The surface covered by this nanobody, on a CdiI immunity protein domain-containing protein, was largely helical and rich in acidic side chains, with a hydrophobic patch and a stretch of accessible backbone where a helix ran into a loop.

Target sequence: MSQVQRREAVYDLIQLRCPLQEALARLSTFEWPSQEELATAFARDIGHALDEFWAGKISADDLCVWAEELQGREDIALNPEDRDFLADALFQLSTPEICGPADEVALALRVRLT

Starting nanobody sequence: QVQLQESGGGLVQPGGSLRLSCAASGFTSRRTLLSWVRQAPGEGREWVSSINPKYDRTYYADSVKGRFTIARDNVKNTLYLLMDSLKSDDTAVYYCARRDFGSRSESWGQGTQVTVSS

Structure prediction before any mutation:
């Protein structure tokens, strides 16, 4: 599998360009772990995921899985200028038992994005 | 199968220090969220601290910030909780927990007792 194909599949996940489970299934076809960071997540990607959640396009469980994947994948870098915000946001979205229900966390994060 | 075993608990006076350890006895993945959770008698479990190996990010409950330090030794596959300035409210059974990213599965240890008594 080419690095171009892998990079596009990683961006499908980061940007939710397709259904979450489809993106994860495609990514499972690549060798793990990657030795390279292939894609970068930005603060705007958090914003888009929150919009998808509020629109009902992804569930609270989907948002949690999405946040876990972005935290765990070695082929995803966090934009250095937003790294603290991104890391904290992904931790909060992936740990509702610690940080509260997805809708409360999402609202607080949206405020920080504006 | 991952097995987690805590140690290092004991009886200590207020203001004292302890170091808890959590050894894994099996396969472990670098893609895990590792946590300490505590449970006081008659109470629910309270999250204490977590460490995410991505960028070595650590997180603490407000009740322990500045007093507790979480650390991981990747060579020994051991998680630590360094507890300073202990208070009676810190008395609890302390558990280590592991969550593998993407699977939503959690593994728990059996716990180690910490008692802070004057």
């Amino acid at each position: 599998m080419s690095q171009v194909q892998r990079r596009e599949a990683v961006y499908d996940l980061i940007q939710l360009r397709c259904p979450l489970q489809e993106a994860l299934a495609r990514l499972s076809t690549f060798e793990w772990p990657s030795q390279e960071e292939l894609a970068t997540a930005f603060a705007r990607d958090i914003g888009h995921a929150l919009d998808e959640f509020w629109a009902g396009k992804i569930s609270a469980d989907d948002l949690c899985v999405w946040a876990e994947e972005l935290q765990g994948r070695e082929d995803i870098a966090l934009n250095p200028e937003d790294r603290d915000f991104l890391a904290d946001a992904l931790f909060q979205l992936s740990t509702p038992e610690i940080c509260g229900p997805a809708d409360e966390v999402a609202l607080a994060l949206r405020v920080r994005l504006t | 199968q991952v097995q987690l075993q805590e140690s290092g608990g004991g009886l200590v006076q207020p203001g004292g220090s302890l170091r808890l350890s959590c050894a894994a006895s099996g396969f472990t993945s670098r893609r895990t969220l590792l946590s300490w959770v505590r449970q006081a008698p008659g109470e629910g479990r309270e999250w204490v601290s977590s460490i995410n190996p991505k960028y070595d990010r650590t997180y603490y409950a407000d009740s322990v910030k500045g007093r507790f330090t979480i650390a991981r030794d990747n060579v020994k596959n051991t998680l630590y909780l360094l507890m300073d300035s202990l208070k009676s409210d810190d008395t609890a059974v302390y558990y280590c927990a592991r969550r593998d990213f993407g699977s939503r599965s959690e593994s728990w240890g059996q716990g180690t007792q910490v008692t802070v008594s004057s």

In the starting complex, the binder's CDR2 loop reached the target backbone between Leu70 and Ile76, while CDR3 faced target Asp61, Glu68 and Glu97. Binder Leu33, Ser50 and Tyr59 gathered around target Phe91. All structures were predicted, and every outcome was computed from the modelled interface rather than measured.

Each mutant was made from, and compared with, the best design so far, called the baseline. Residues are numbered sequentially along each chain, not by an antibody scheme, and belong to the binder unless assigned to the target.

## Mutant 1: p.Lys54Tyr/p.Arg57Met

Lys54 had hydrogen-bonded to the backbone of target Leu70, Arg73 and Ile76, and Arg57 had formed salt bridges with target Asp84 and Asp88. Predicted binding weakened relative to the baseline. Tyr54 only grazed target Glu37, and Met57 rested uncharged against target Asp88. Arg30 and Asn52 also lost polar contacts, suggesting a disturbance beyond the mutated sites.

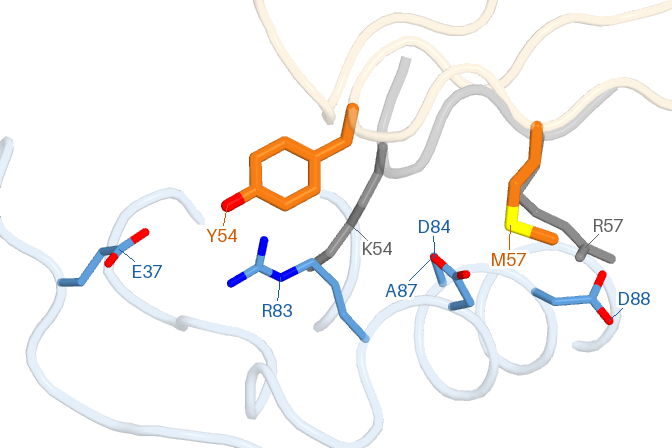
Mutations p.Lys54Tyr/p.Arg57Met near target Glu37, Asp84 and Asp88, with the old binder laid onto the new pose, old side chains gray, new ones orange and target residues blue. The close-ups each come from a single predicted structure, whose polar contacts are dashed; the text follows the consensus of the predictions, so the two can differ.

## Mutant 2: p.Arg31Tyr/p.Lys54Trp

Arg31 had lain against target Trp32 and Gly72, while Lys54 held the target backbone. Put simply, the modelled binder stuck far less tightly. Tyr31 met target Gly72 and Glu74, but Trp54 scarcely reached target Arg83. An indole probably could not replace lysine's compact ammonium group among backbone carbonyls, although either mutation could have contributed.

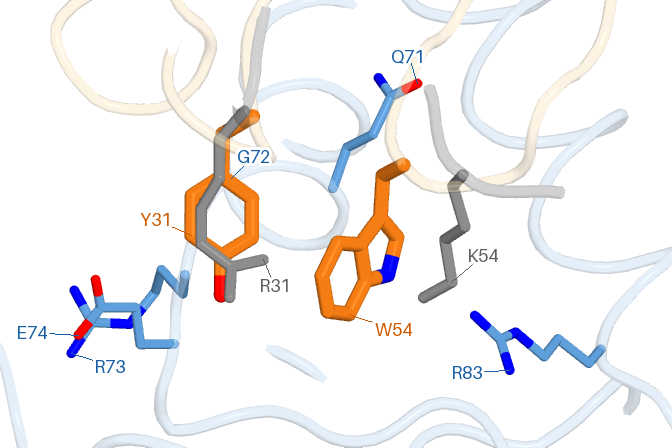
Mutations p.Arg31Tyr/p.Lys54Trp near target Gly72, Glu74 and Arg83, with the old binder laid onto the new pose.

## Mutant 3: p.Tyr55Trp/p.Tyr59Asn

Tyr55 had touched target Leu78, and Tyr59 target Phe91. With these mutations, the binder was expected to bind less tightly. Trp55 spread over target Gln71, Leu78 and Ala87, Asn59 kept the phenylalanine contact, and Arg57 lost its bridge to target Asp88. Broader packing at 55 may not have repaid the loss of a ring at 59.

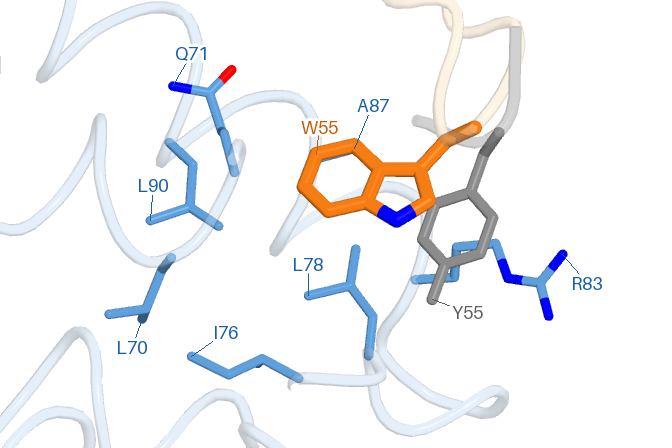
Mutation p.Tyr55Trp beside target Gln71, Leu78 and Ala87.

## Mutant 4: p.Arg57Asn

Arg57 had paired with target Asp84 and Asp88 and leaned on target Ala87. Its replacement left predicted binding about the same. Asn57 kept only the alanine contact, so the salt bridges apparently added little net benefit, as can happen when charges must shed water to pair. The mutation was not retained.

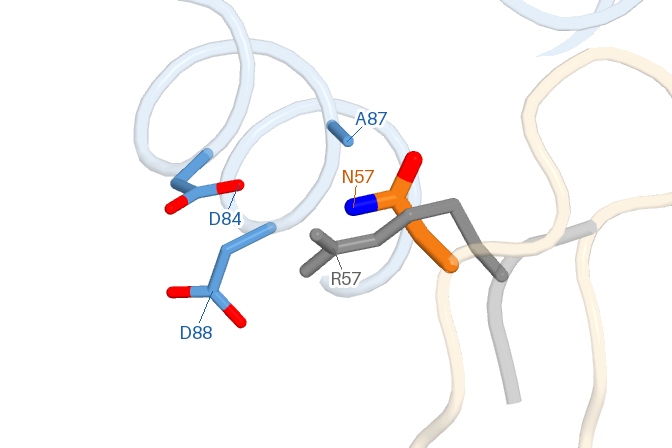
Mutation p.Arg57Asn beside target Asp84, Ala87 and Asp88.

## Mutant 5: p.Arg31Tyr/p.Lys54Ser

Arg31 had contacted target Trp32 and Gly72, and Lys54 the nearby target backbone. Incorporating this pair greatly reduced computed affinity. Tyr31 lay against target Gly72 and Arg73, while Ser54 merely brushed target Gln71 and Gly72. Serine was probably too short to supply lysine's hydrogen bonds, though Tyr31 again clouded the attribution.

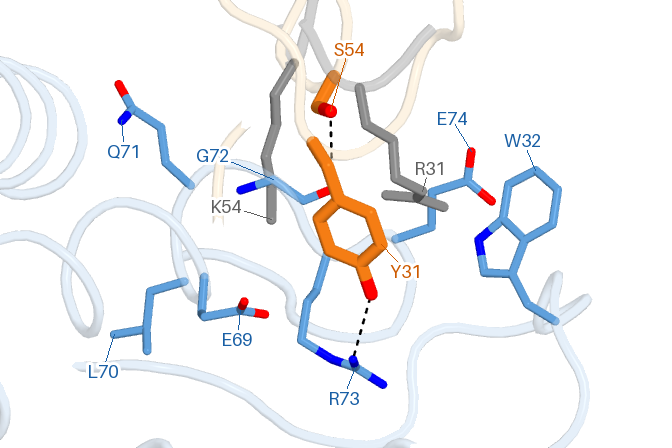
Mutations p.Arg31Tyr/p.Lys54Ser around target Trp32, Gln71, Gly72 and Arg73.

## Mutant 6: p.Tyr55Phe/p.Arg104Val

Tyr55 had rested on target Leu78, and Arg104 had bridged to target Asp61 and touched target Cys64. The prediction was for weaker binding than the baseline's. Phe55 preserved the packing, and its backbone hydrogen-bonded to target Arg83. Val104 found no lasting partner, making the loss of arginine the likelier cause.

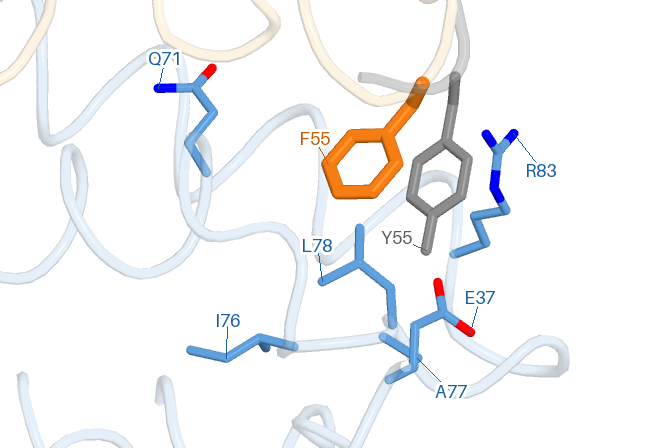
Mutation p.Tyr55Phe near target Leu78 and Arg83.

## Mutant 7: p.Tyr55Asp/p.Phe101Leu

Tyr55 had covered target Leu78, and Phe101 target Glu68, Gln71 and Gly72. In short, the modelled grip became much looser. Asp55 made no stable contact, and Leu101 reached only target Glu68. Removing the rings probably cost packing, and a new carboxylate was unlikely to suit so acidic a target.

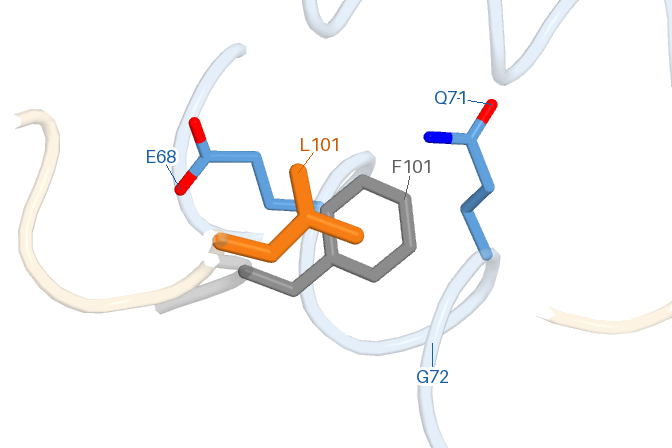
Mutation p.Phe101Leu beside target Glu68, Gln71 and Gly72.

## Mutant 8: p.Arg57Asn/p.Arg99Met

Arg57 had engaged target Asp84 and Asp88. Arg99 had bridged target Glu68 and Glu97 and hydrogen-bonded to the backbone of target Ser94. With both replaced, the binder was expected to bind far less tightly. Asn57 made only marginal contacts, and Met99 none that persisted. Since p.Arg57Asn alone had been roughly neutral, the loss pointed to Arg99 and its charged network.

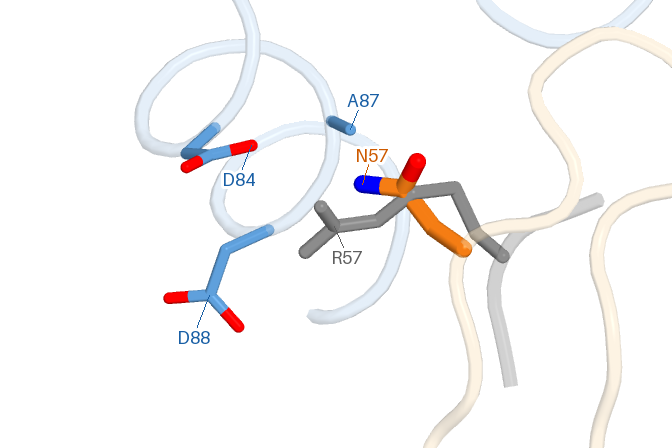
Mutation p.Arg57Asn near target Asp84, Ala87 and Asp88.

## Mutant 9: p.Tyr55Met/p.Arg99Asn

Tyr55 had sat against target Leu78, and Arg99 between target Glu68 and Glu97. This combination worsened predicted binding. Met55 had no consistent partner, and Asn99 only skimmed target Glu68 and Thr95. A short, neutral amide presumably could not span the glutamates, though the missing ring and polar contacts lost elsewhere may also have mattered.

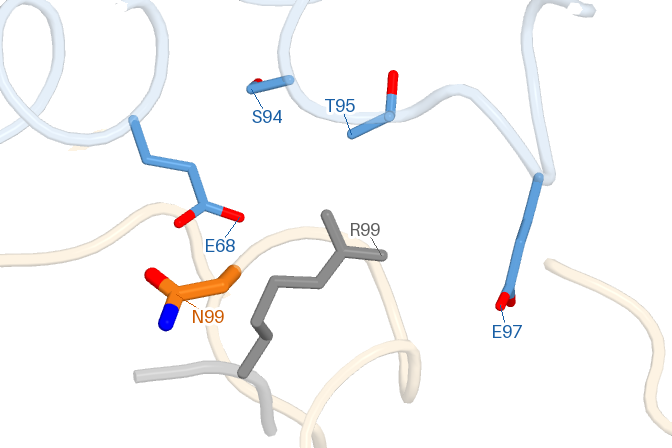
Mutation p.Arg99Asn near target Glu68, Ser94, Thr95 and Glu97.

## Mutant 10: p.Leu33Phe/p.Phe101Trp

Leu33 had touched target Phe91, and Phe101 target Glu68, Gln71 and Gly72. Introducing these larger residues reduced computed affinity. Phe33 kept the same partner, but Trp101 lay over target Gly72 and Arg73. Ser50 left target Phe91, and Asn52 and Gly102 lost hydrogen bonds, suggesting that the combined bulk displaced neighbours.

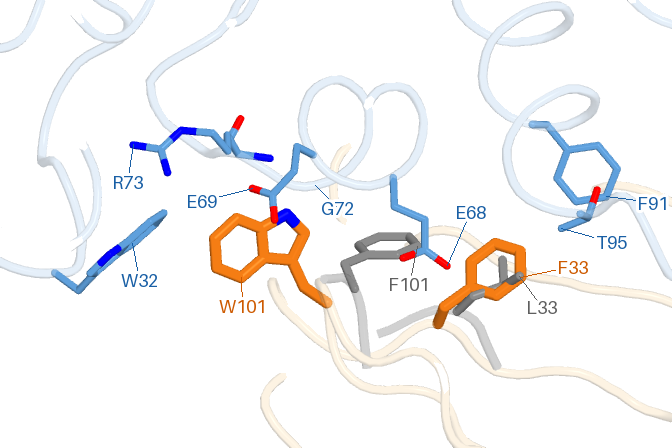
Mutations p.Leu33Phe/p.Phe101Trp around target Glu68, Gly72, Arg73 and Phe91.

## Mutant 11: p.Asn52Val

Asn52 had hydrogen-bonded to target Gln71. Predicted binding improved, and this mutant became the baseline. Val52 packed against the same glutamine, as did Tyr55, which also gained a hydrogen bond to the backbone of target Leu70. A small hydrophobic residue apparently seated CDR2 better than the amide had.

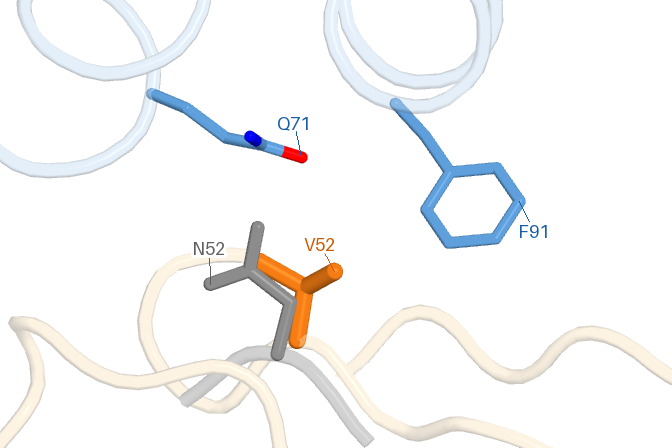
Mutation p.Asn52Val near target Gln71 and Phe91.

## Mutant 12: p.Lys54Arg/p.Arg99Tyr

In the new baseline, Lys54 had bonded to the backbone of target Arg73 and Ile76, and Arg99 to target Glu68, Ser94 and Glu97. Put simply, the mutant was predicted to hold far less tightly. Arg54 kept the backbone bonds and added a salt bridge to target Glu37, whereas Tyr99 engaged only target Glu68. Lost charge at 99 was a plausible cause, although not isolated.

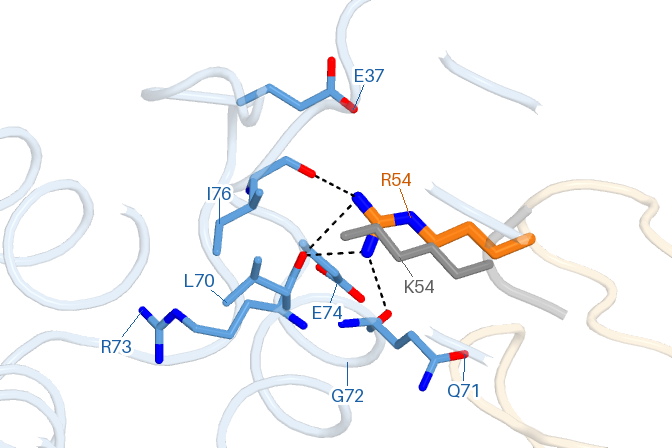
Mutation p.Lys54Arg among target Glu37, Gln71, Arg73 and Ile76.

## Mutant 13: p.Lys54Arg/p.Tyr59Thr

Lys54 had held the target backbone, while Tyr59 had hydrogen-bonded to target Asp88 and lain against it and target Phe91. With this pair, much weaker binding was expected. Arg54 bonded extensively to the backbone, but Thr59 retained only target Phe91, and Arg57 lost target Asp84. Tyrosine's reach may have been missed, though a cost from Arg54 remained possible.

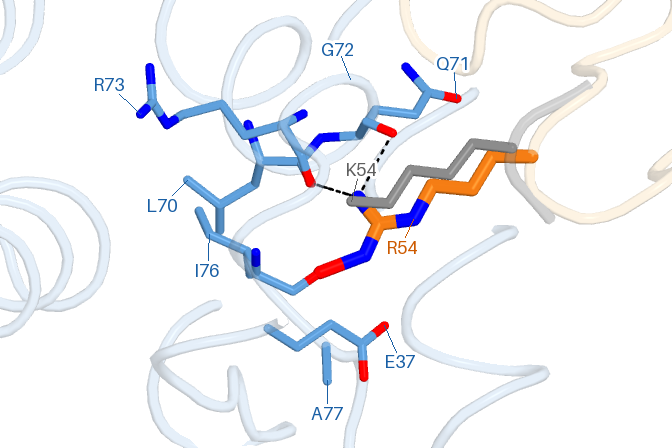
Mutation p.Lys54Arg beside target Leu70, Gln71, Arg73 and Ile76.

## Mutant 14: p.Arg31Lys/p.Arg57Lys

Arg31 had rested on target Trp32 and Gly72, and Arg57 had bridged target Asp84 and Asp88. Incorporating the lysines raised computed affinity, and both joined Val52 in the baseline. Lys57 preserved the existing bridges, while Lys31 formed a new one with target Glu74. That pairing may have helped, but neither mutation was tested alone.

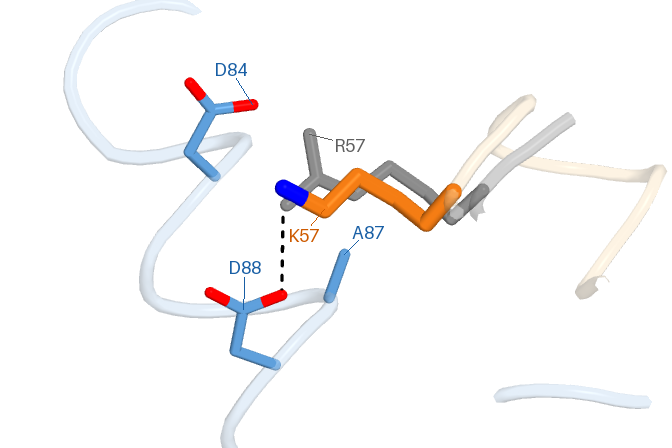
Mutation p.Arg57Lys beside target Asp84, Ala87 and Asp88.

## Mutant 15: p.Lys54Asn/p.Arg104Tyr

Here Lys54 had bonded to the backbone of target Leu70, Gln71 and Arg73, while Arg104 had hardly reached target Asp61. Binding was predicted to weaken relative to the baseline. Tyr104 touched target Glu68 and hydrogen-bonded to target Glu69, but Asn54 made no sustained contact. The tyrosine's gains probably failed to offset the missing backbone bonds.

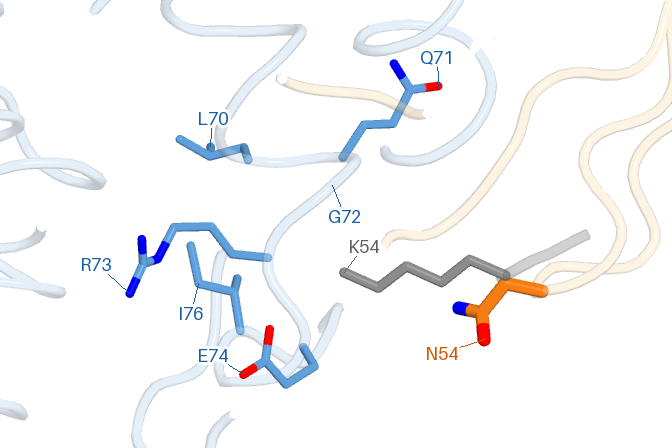
Mutation p.Lys54Asn near target Leu70, Gln71 and Arg73.

## Mutant 16: p.Phe101Trp/p.Gly102Ile

Phe101 had covered target Glu68, Gln71 and Gly72, whereas Gly102 had only grazed target Glu68 and Glu69. In plain terms, the modelled binder stuck more tightly, and both mutations were kept. Trp101 retained phenylalanine's contacts and added target Ser94, Ile102 settled against target Glu69 and Gly72, and Arg104 bridged to target Glu68. The pair probably covered this helix more fully. Tryptophan had sat differently in mutant 10, so its value seemed to depend on its neighbours.

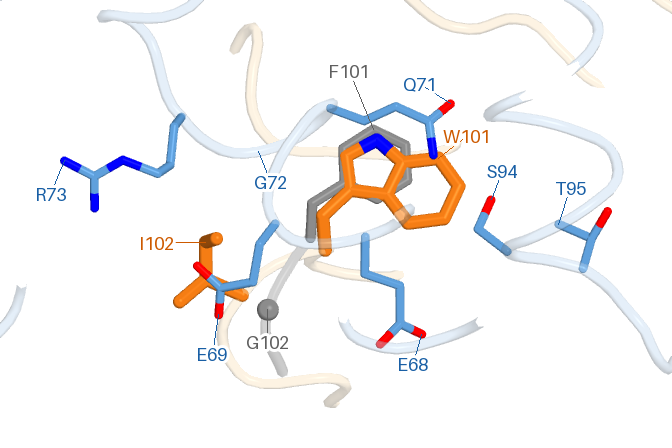
Mutations p.Phe101Trp/p.Gly102Ile around target Glu68, Glu69, Gly72 and Ser94.

## What the predictions favored

Mutant 16 was the best design overall, with far better predicted binding than the starting nanobody. It carried p.Arg31Lys/p.Asn52Val/p.Arg57Lys/p.Phe101Trp/p.Gly102Ile.

Final sequence: QVQLQESGGGLVQPGGSLRLSCAASGFTSRKTLLSWVRQAPGEGREWVSSIVPKYDKTYYADSVKGRFTIARDNVKNTLYLLMDSLKSDDTAVYYCARRDWISRSESWGQGTQVTVSS

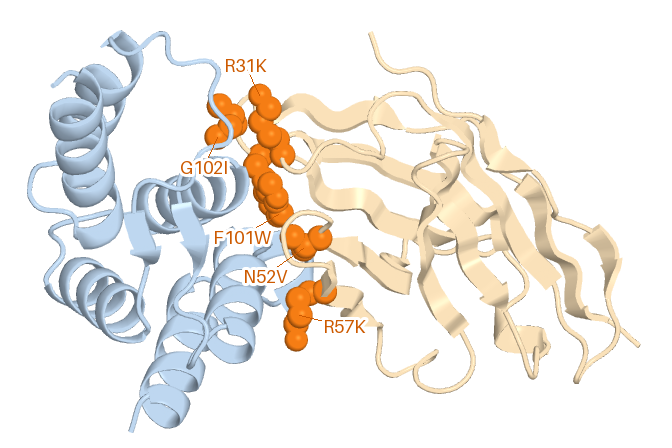
The whole final complex, with the target pale blue, the binder pale orange and side chains differing from the start as orange spheres.

The predictions favored well-placed positive charges: Arg99 between target Glu68 and Glu97, and Lys54 against the target backbone from Leu70 to Ile76. Every mutant that replaced either fared worse, even with arginine at 54, although all carried a second mutation. Lysines at 31 and 57 were favored together, yet the charge at 57 had been dispensable in the starting design, and the Lys31 salt bridge was absent from the final one. Arg104 supplied further pairing with target Asp61 and Glu68.

Around these charges, the models preferred close packing: valine at 52, the only gain traced to a single mutation, tyrosines at 55 and 59, and tryptophan with isoleucine at 101 and 102. Leu33, Ser50 and Tyr59 covered target Phe91, and framework Trp47 met target Ile98, though positions 47 and 50 were never varied. The changes to avoid, judged mostly from paired mutations, were neutral residues at 99 or 104, any departure from lysine at 54, tyrosine at 31, and loss of the aromatic rings at 55, 59 or 101.